# A minibinder's β-sheet against the helices of a PCI domain-containing protein

The surface covered on this PCI domain-containing protein is almost entirely helical. A tyrosine-rich patch lies at one side, a polar stretch of serine, asparagine and glutamine runs through the middle, and leucines flanked by lysine and arginine lie beyond it. A 78-residue minibinder is modelled with three β-strands laid across this surface.

Target sequence: MDISEFNEHLIAIRELMIQEKYSDALVTIDMLKELDKKGDNDFSYNLMHQLYQLDSNCRSAFHQQIILKIINDKFDKKQSINFTELSQILRENDKLKIDDEVLKKEVELLILRNLLKCKIEGNQIIFLT

Starting binder sequence: GRKRVKLKAVFYLEGYVSDDGKYAEFHVLVVVIDVDEDGNETKKSVQFNIVLPVDQEEQLPKEVKQFVELVIKSFANQ

Predicted starting complex, target first:
Amino acid sequence: MDISEFNEHLIAIRELMIQEKYSDALVTIDMLKELDKKGDNDFSYNLMHQLYQLDSNCRSAFHQQIILKIINDKFDKKQSINFTELSQILRENDKLKIDDEVLKKEVELLILRNLLKCKIEGNQIIFLT
Amino acid sequence: GRKRVKLKAVFYLEGYVSDDGKYAEFHVLVVVIDVDEDGNETKKSVQFNIVLPVDQEEQLPKEVKQFVELVIKSFANQ
């Protein structure tokens, strides 16, 4: 893969992220990361830095999107859930393995963004009516 | 329309090191609260993760400042 092709992929990733199609963007991001791991391509530092920048932002946005969906779909009438339950649902239904510390952080960010009306107490997410 | 009387900005910053130890990730959230003359509050937020090589962490204050200023300017012009 040459520099021009790599840049076309970066543009495509950005366009998908603007459309909030984070899962689709991650497919391309993960593909480019795998190509770099194989060592068959000489991707420059600048290109890889741009990719890692997009990866971090896209992955965080994807995690938040899925967490909101799960909470709104599966826990709409519950008073609380714990992070263990949320983590298990993510693994089983969406095949996502998110580190517990990252999961807690993503929930904190959703609360700060006022997209979740809840509070965190220990290992519990308590919904505010 | 209602006239703006106050614009508040709050930001949150948390840092992590990547699994391979080559990059530092900084998760930045900016929350902007627009208050009109009747006391009604409109809240908007923007999250942006800044990824820097670990040997370039000294660039973080500049990157955060640029991002925060962009967000505040964007909301102030609405």

Each variant makes one substitution in the parent sequence, meaning the best design so far. All structures and binding changes here are computed predictions, not measurements.

## The second and third strands

Honestly, the Tyr23Phe variant looks like a wash for predicted binding. On the binder's second strand, Tyr23 rests against target Tyr52. Phenylalanine, lacking the hydroxyl, keeps that contact and adds target His49, while binder Glu14 gains a salt bridge to target Lys105. These additions bring no clear benefit, so the parent sequence stays.

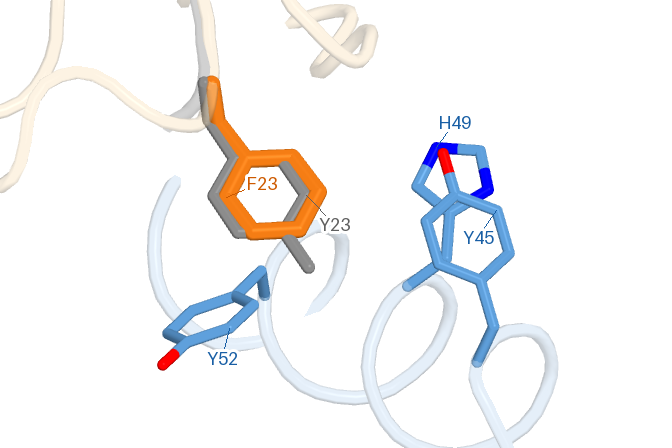
Tyr23Phe, with the old side chain in gray, the new one in orange, and target Tyr45, His49 and Tyr52 in blue. In every panel, a dashed line is a polar contact in that particular model; the description keeps to bonds found in a majority of the models.

In the Gln47Ser variant, predicted recognition of the target is far poorer than in the parent sequence. Gln47, on the binder's third strand, hydrogen-bonds to target Ser60 and Gln64. Serine is probably too short to span that gap, although the variant yields no reliable structure to inspect.

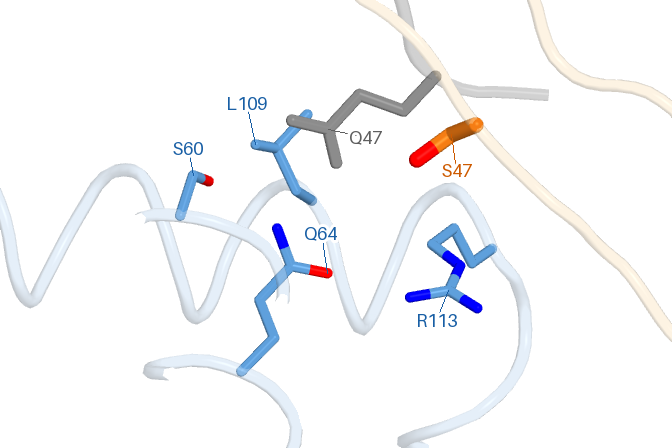
Gln47Ser beside target Ser60, Gln64, Leu109 and Arg113.

Benchmarked against the parent sequence, the Leu29Lys variant ranks lower for predicted binding. This second-strand leucine nestles against target Leu109, Leu112 and Arg113. The variant's placement is uncertain, but a positive charge would plausibly sit poorly among leucines and next to an arginine.

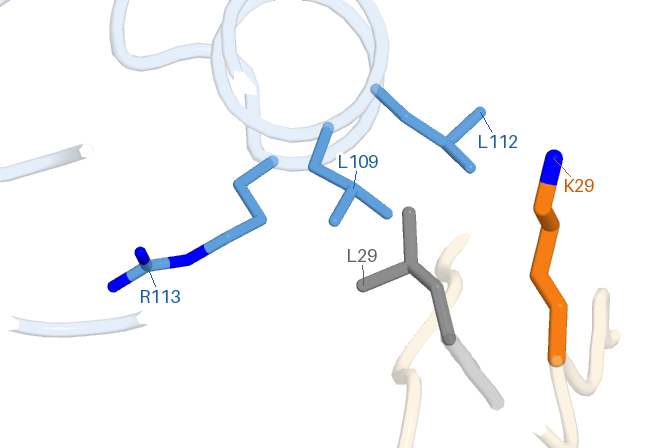
Leu29Lys facing target Leu109, Leu112 and Arg113.

## Along the third strand and the following loop

The Asn49Tyr variant's modelled grip on the target is far looser than before. Binder Asn49 makes backbone hydrogen bonds to target Gln53 and Asn57, and also bonds to both the backbone and side chain of target Ser56. With tyrosine, no dependable bound arrangement emerges, perhaps because its ring cannot reproduce the small amide's bonding geometry.

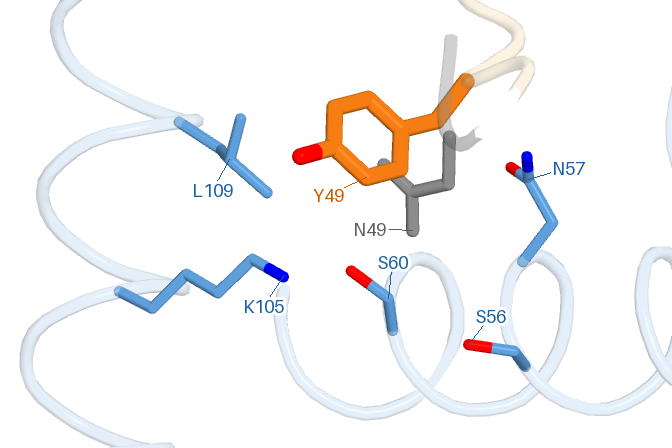
Asn49Tyr among target Ser56, Asn57, Ser60, Lys105 and Leu109.

For Gln56Leu, the computed binding outlook is likely neutral. The binder's Gln56 sits in a loop and only grazes target Tyr45. Leucine makes no lasting contact, and binder Tyr12 loses touch with target Leu109. Neither loss seems to matter much, and the substitution is not kept.

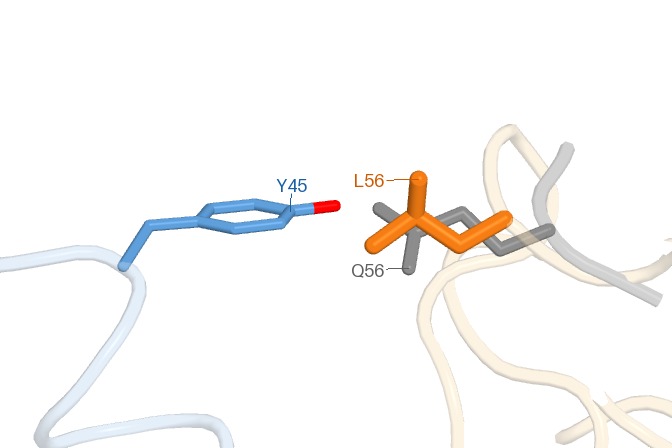
Gln56Leu near target Tyr45.

The grip of the Val51Ile variant on the target is predicted to loosen. On the binder's third strand, Val51 lies against target Tyr52 and Gln53 while its backbone hydrogen-bonds to target His49 and Gln53. Isoleucine leaves the docking uncertain. Even one extra carbon may be enough to push that backbone away from its partners.

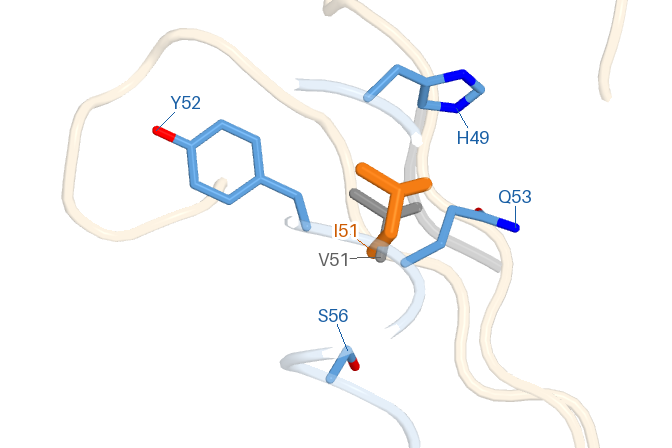
Val51Ile beside target His49, Tyr52, Gln53 and Ser56.

Honestly, the Asn49Ser variant looks like a large step backward in predicted binding, and it cannot be placed reliably. Serine is polar, but probably too short to replace the amide's bonds to target Ser56. With both a larger and a smaller residue faring badly, the position appears to need asparagine's particular reach and chemistry.

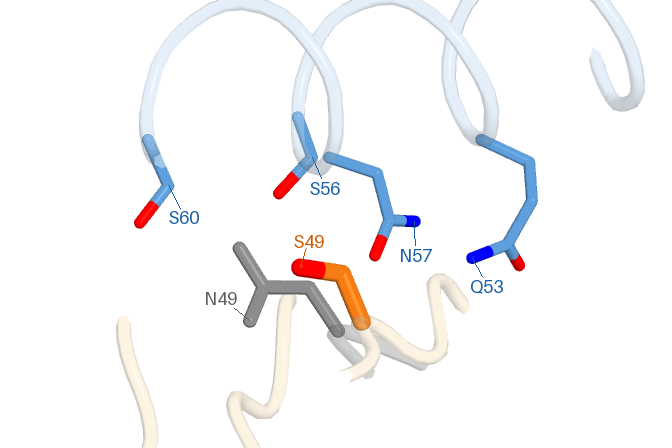
Asn49Ser laid onto the parent sequence's pose, with target Gln53, Ser56, Asn57 and Ser60.

In the Val51Gln variant, computed recognition is much poorer than in the parent sequence. A long, polar side chain replaces the compact one next to target Tyr52 and Gln53, and no trustworthy complex results. Together with isoleucine, this suggests that extra size hurts here and that polarity or flexibility adds to the cost. The starting design is still the parent sequence.

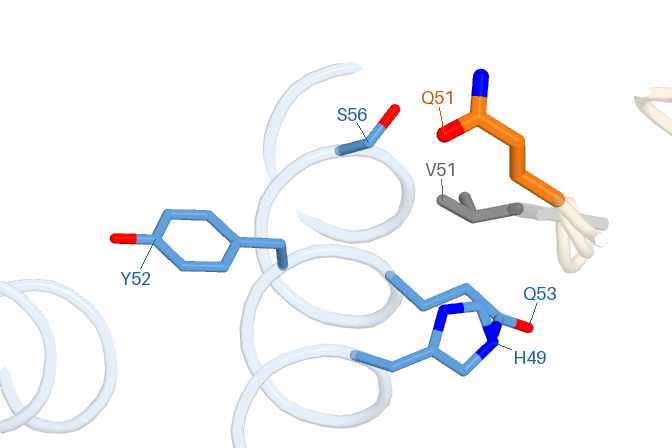
Val51Gln facing target His49, Tyr52, Gln53 and Ser56.

## The leucine patch and the second strand

Benchmarked against the parent sequence, Leu29Val ranks higher for predicted binding. Leucine touches target Leu109, Leu112 and Arg113, whereas valine retains only Arg113. Around it, binder His27 and Gln47 now meet target Leu109, and binder Ser45 hydrogen-bonds to the backbone of target Arg113. In exchange, binder Tyr12 leaves target Leu109, and His27 gives up its hydrogen bond to target Lys105.

Valine suits β-strands and, unlike lysine, is small and uncharged, so it may let its neighbours settle closer to the target. Leu29Val is carried forward.

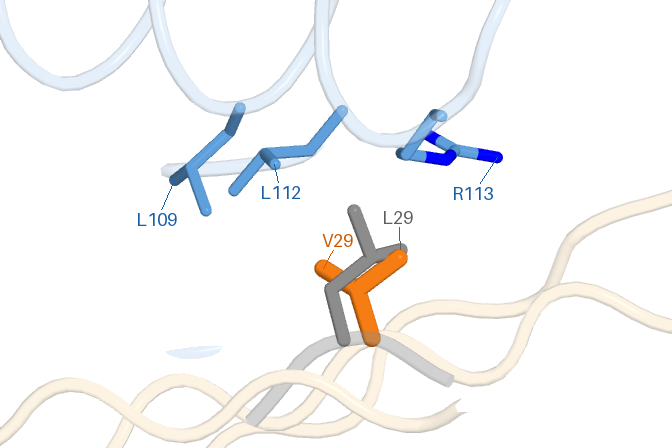
Leu29Val beside target Leu109, Leu112 and Arg113.

The Asp34Val variant's predicted grip is tighter than before. Neither residue keeps contact with the target at this second-strand position, so the effect is presumably indirect, perhaps through valine's greater preference for strands. On the first strand, binder Phe11 takes over from Tyr12 against target Leu112, and binder Leu13 reaches target Lys105 and Leu109. Binder Glu14 also no longer sits near the like-charged target Glu108. Asp34Val joins the parent sequence.

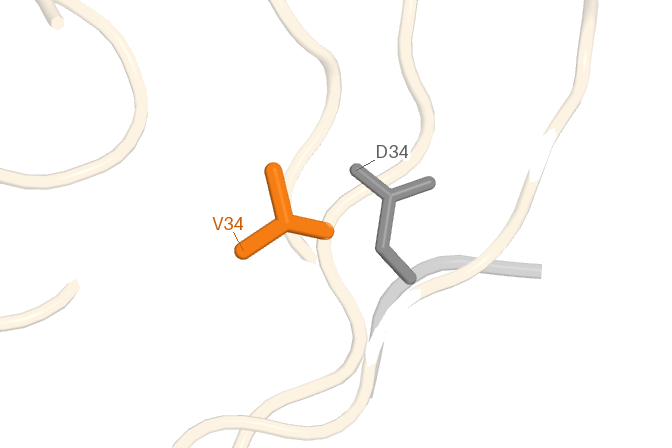
Asp34Val, with no target residue close enough to draw.

## The tyrosine patch and the first strand

For Tyr23Phe, now made alongside Val29 and Val34, the computed binding outlook is likely positive. Where tyrosine touches only target Tyr52, phenylalanine fits against Tyr45, Met48, His49 and Tyr52. Binder Lys22 gains contact with target Tyr45, as does binder Val51 with target His49. Meanwhile, binder Leu13 leaves target Leu112, and binder Tyr16 loses a hydrogen bond to the backbone of target Glu101.

Without its hydroxyl, the ring may sink further into this largely nonpolar patch. The same substitution is neutral in the starting design, so its value appears to depend on the rest of the binder. This time it is kept.

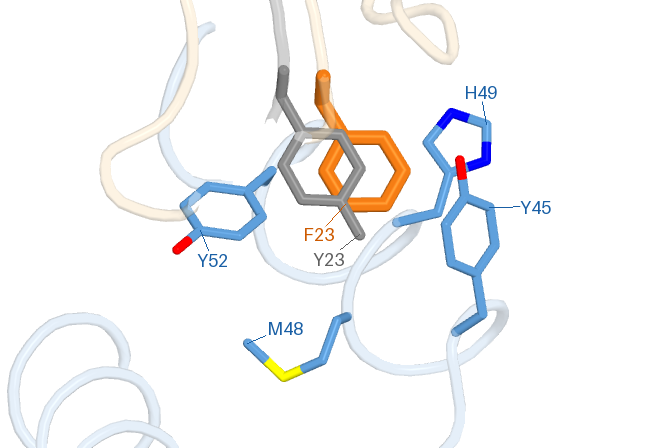
Tyr23Phe among target Tyr45, Met48, His49 and Tyr52.

The modelled grip of the Tyr12Val variant tightens. By now this first-strand position has no persistent target contact with either side chain. Its neighbour Leu13 regains target Leu112, while binder Tyr16 loses a hydrogen bond to the backbone of target Val102. Those shifts do not fully explain the gain, though valine may help the strand sit better. Tyr12Val enters the parent sequence.

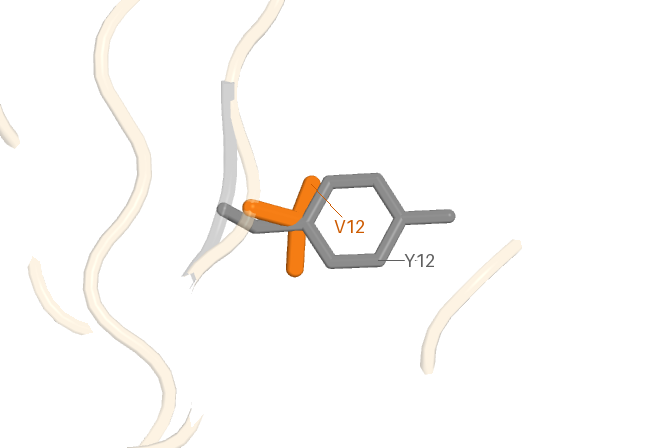
Tyr12Val, with no target residue within drawing range.

Honestly, Ser18Lys looks like a wash in the predictions. Either residue in this binder loop leans on target Tyr52. Binder Asp19 gains contact with that tyrosine, and binder Asn49 fits more closely against target Ser56. However, Asp19 also replaces binder Asp20 near target Asp36, so a likely charge repulsion merely moves. Serine stays.

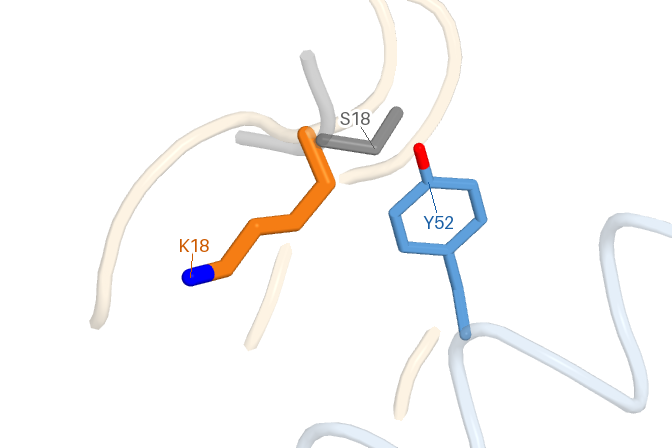
Ser18Lys next to target Tyr52.

In the Glu14Phe variant, predicted recognition is about equal to that of the parent sequence. This first-strand position hydrogen-bonds to target Lys105 through its backbone, which may explain why such a different side chain is tolerated. Binder Tyr16 picks up contact with target Lys105, while binder Leu13 loses target Glu108. Glutamate is retained.

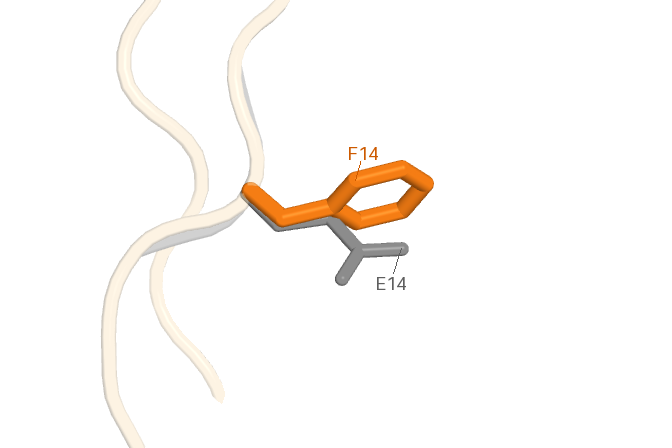
Glu14Phe, with no target residue near enough to show.

## Rings on the second and third strands

Benchmarked against the parent sequence, Phe48Val ranks about equally for computed binding. The third-strand phenylalanine rests on target Asn57, which valine only brushes, and binder Asn49 gains close contact with target Ser56. The ring seems dispensable, but with no clear gain the parent sequence is unchanged.

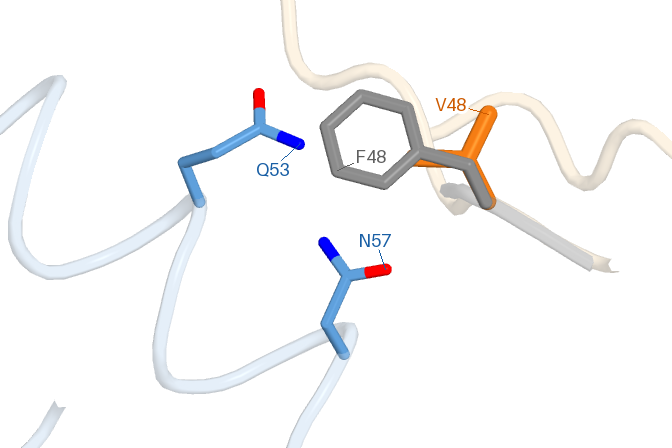
Phe48Val beside target Gln53 and Asn57.

The Phe23Ile variant's predicted grip is far looser than before. Isoleucine sustains none of the ring's contacts with target Tyr45, Met48, His49 and Tyr52, and binder Ser18 also leaves Tyr52. Binder Tyr16 meets target Lys105 and binder Asp20 moves away from target Asp36, but these changes do not compensate. Being hydrophobic is apparently not enough, and the patch probably needs a ring's reach and flat face. Phenylalanine stays.

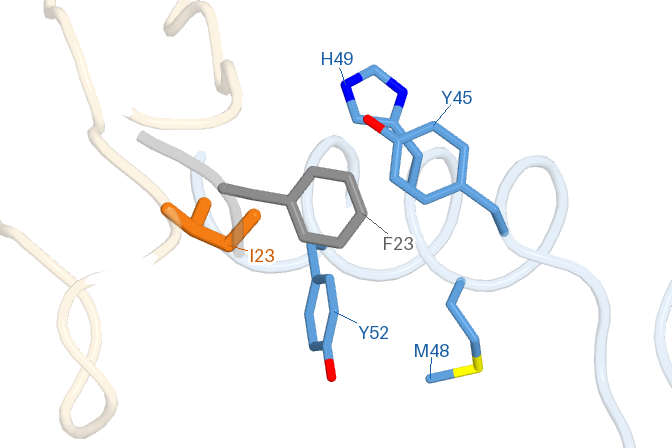
Phe23Ile facing target Tyr45, Met48, His49 and Tyr52.

## The whole interface

The best design overall is Tyr12Val + Tyr23Phe + Leu29Val + Asp34Val. It ranks far above the start for predicted binding, and its interface is modelled with confidence.

Final sequence: GRKRVKLKAVFVLEGYVSDDGKFAEFHVVVVVIVVDEDGNETKKSVQFNIVLPVDQEEQLPKEVKQFVELVIKSFANQ

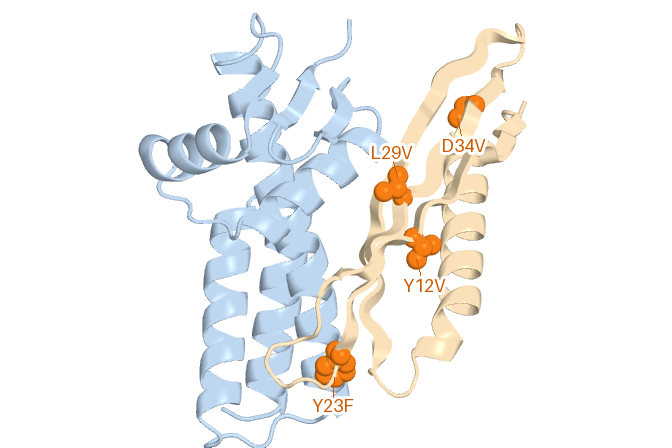
The final complex, with the target in pale blue, the binder in pale orange, and side chains that differ from the start as orange spheres.

Against this target's polar middle, the predictions favor a closely fitted third strand. Binder Gln47 reaches target Ser60 and Gln64, binder Asn49 bonds to target Gln53, Ser56 and Asn57, and a compact Val51 sits where the binder's backbone meets target His49 and Gln53. On either side, they favor an aromatic ring at binder position 23, preferably phenylalanine in the later background, and a small nonpolar valine at 29. Valines at binder positions 12 and 34 appear to help indirectly, while 14, 18, 48 and 56 tolerate the substitutions tried.

The predictions argue against shortening the binder's Gln47, replacing Asn49 with either a bulky or a smaller residue, enlarging Val51, putting a positive charge at 29, or trading the ring at 23 for a branched aliphatic side chain.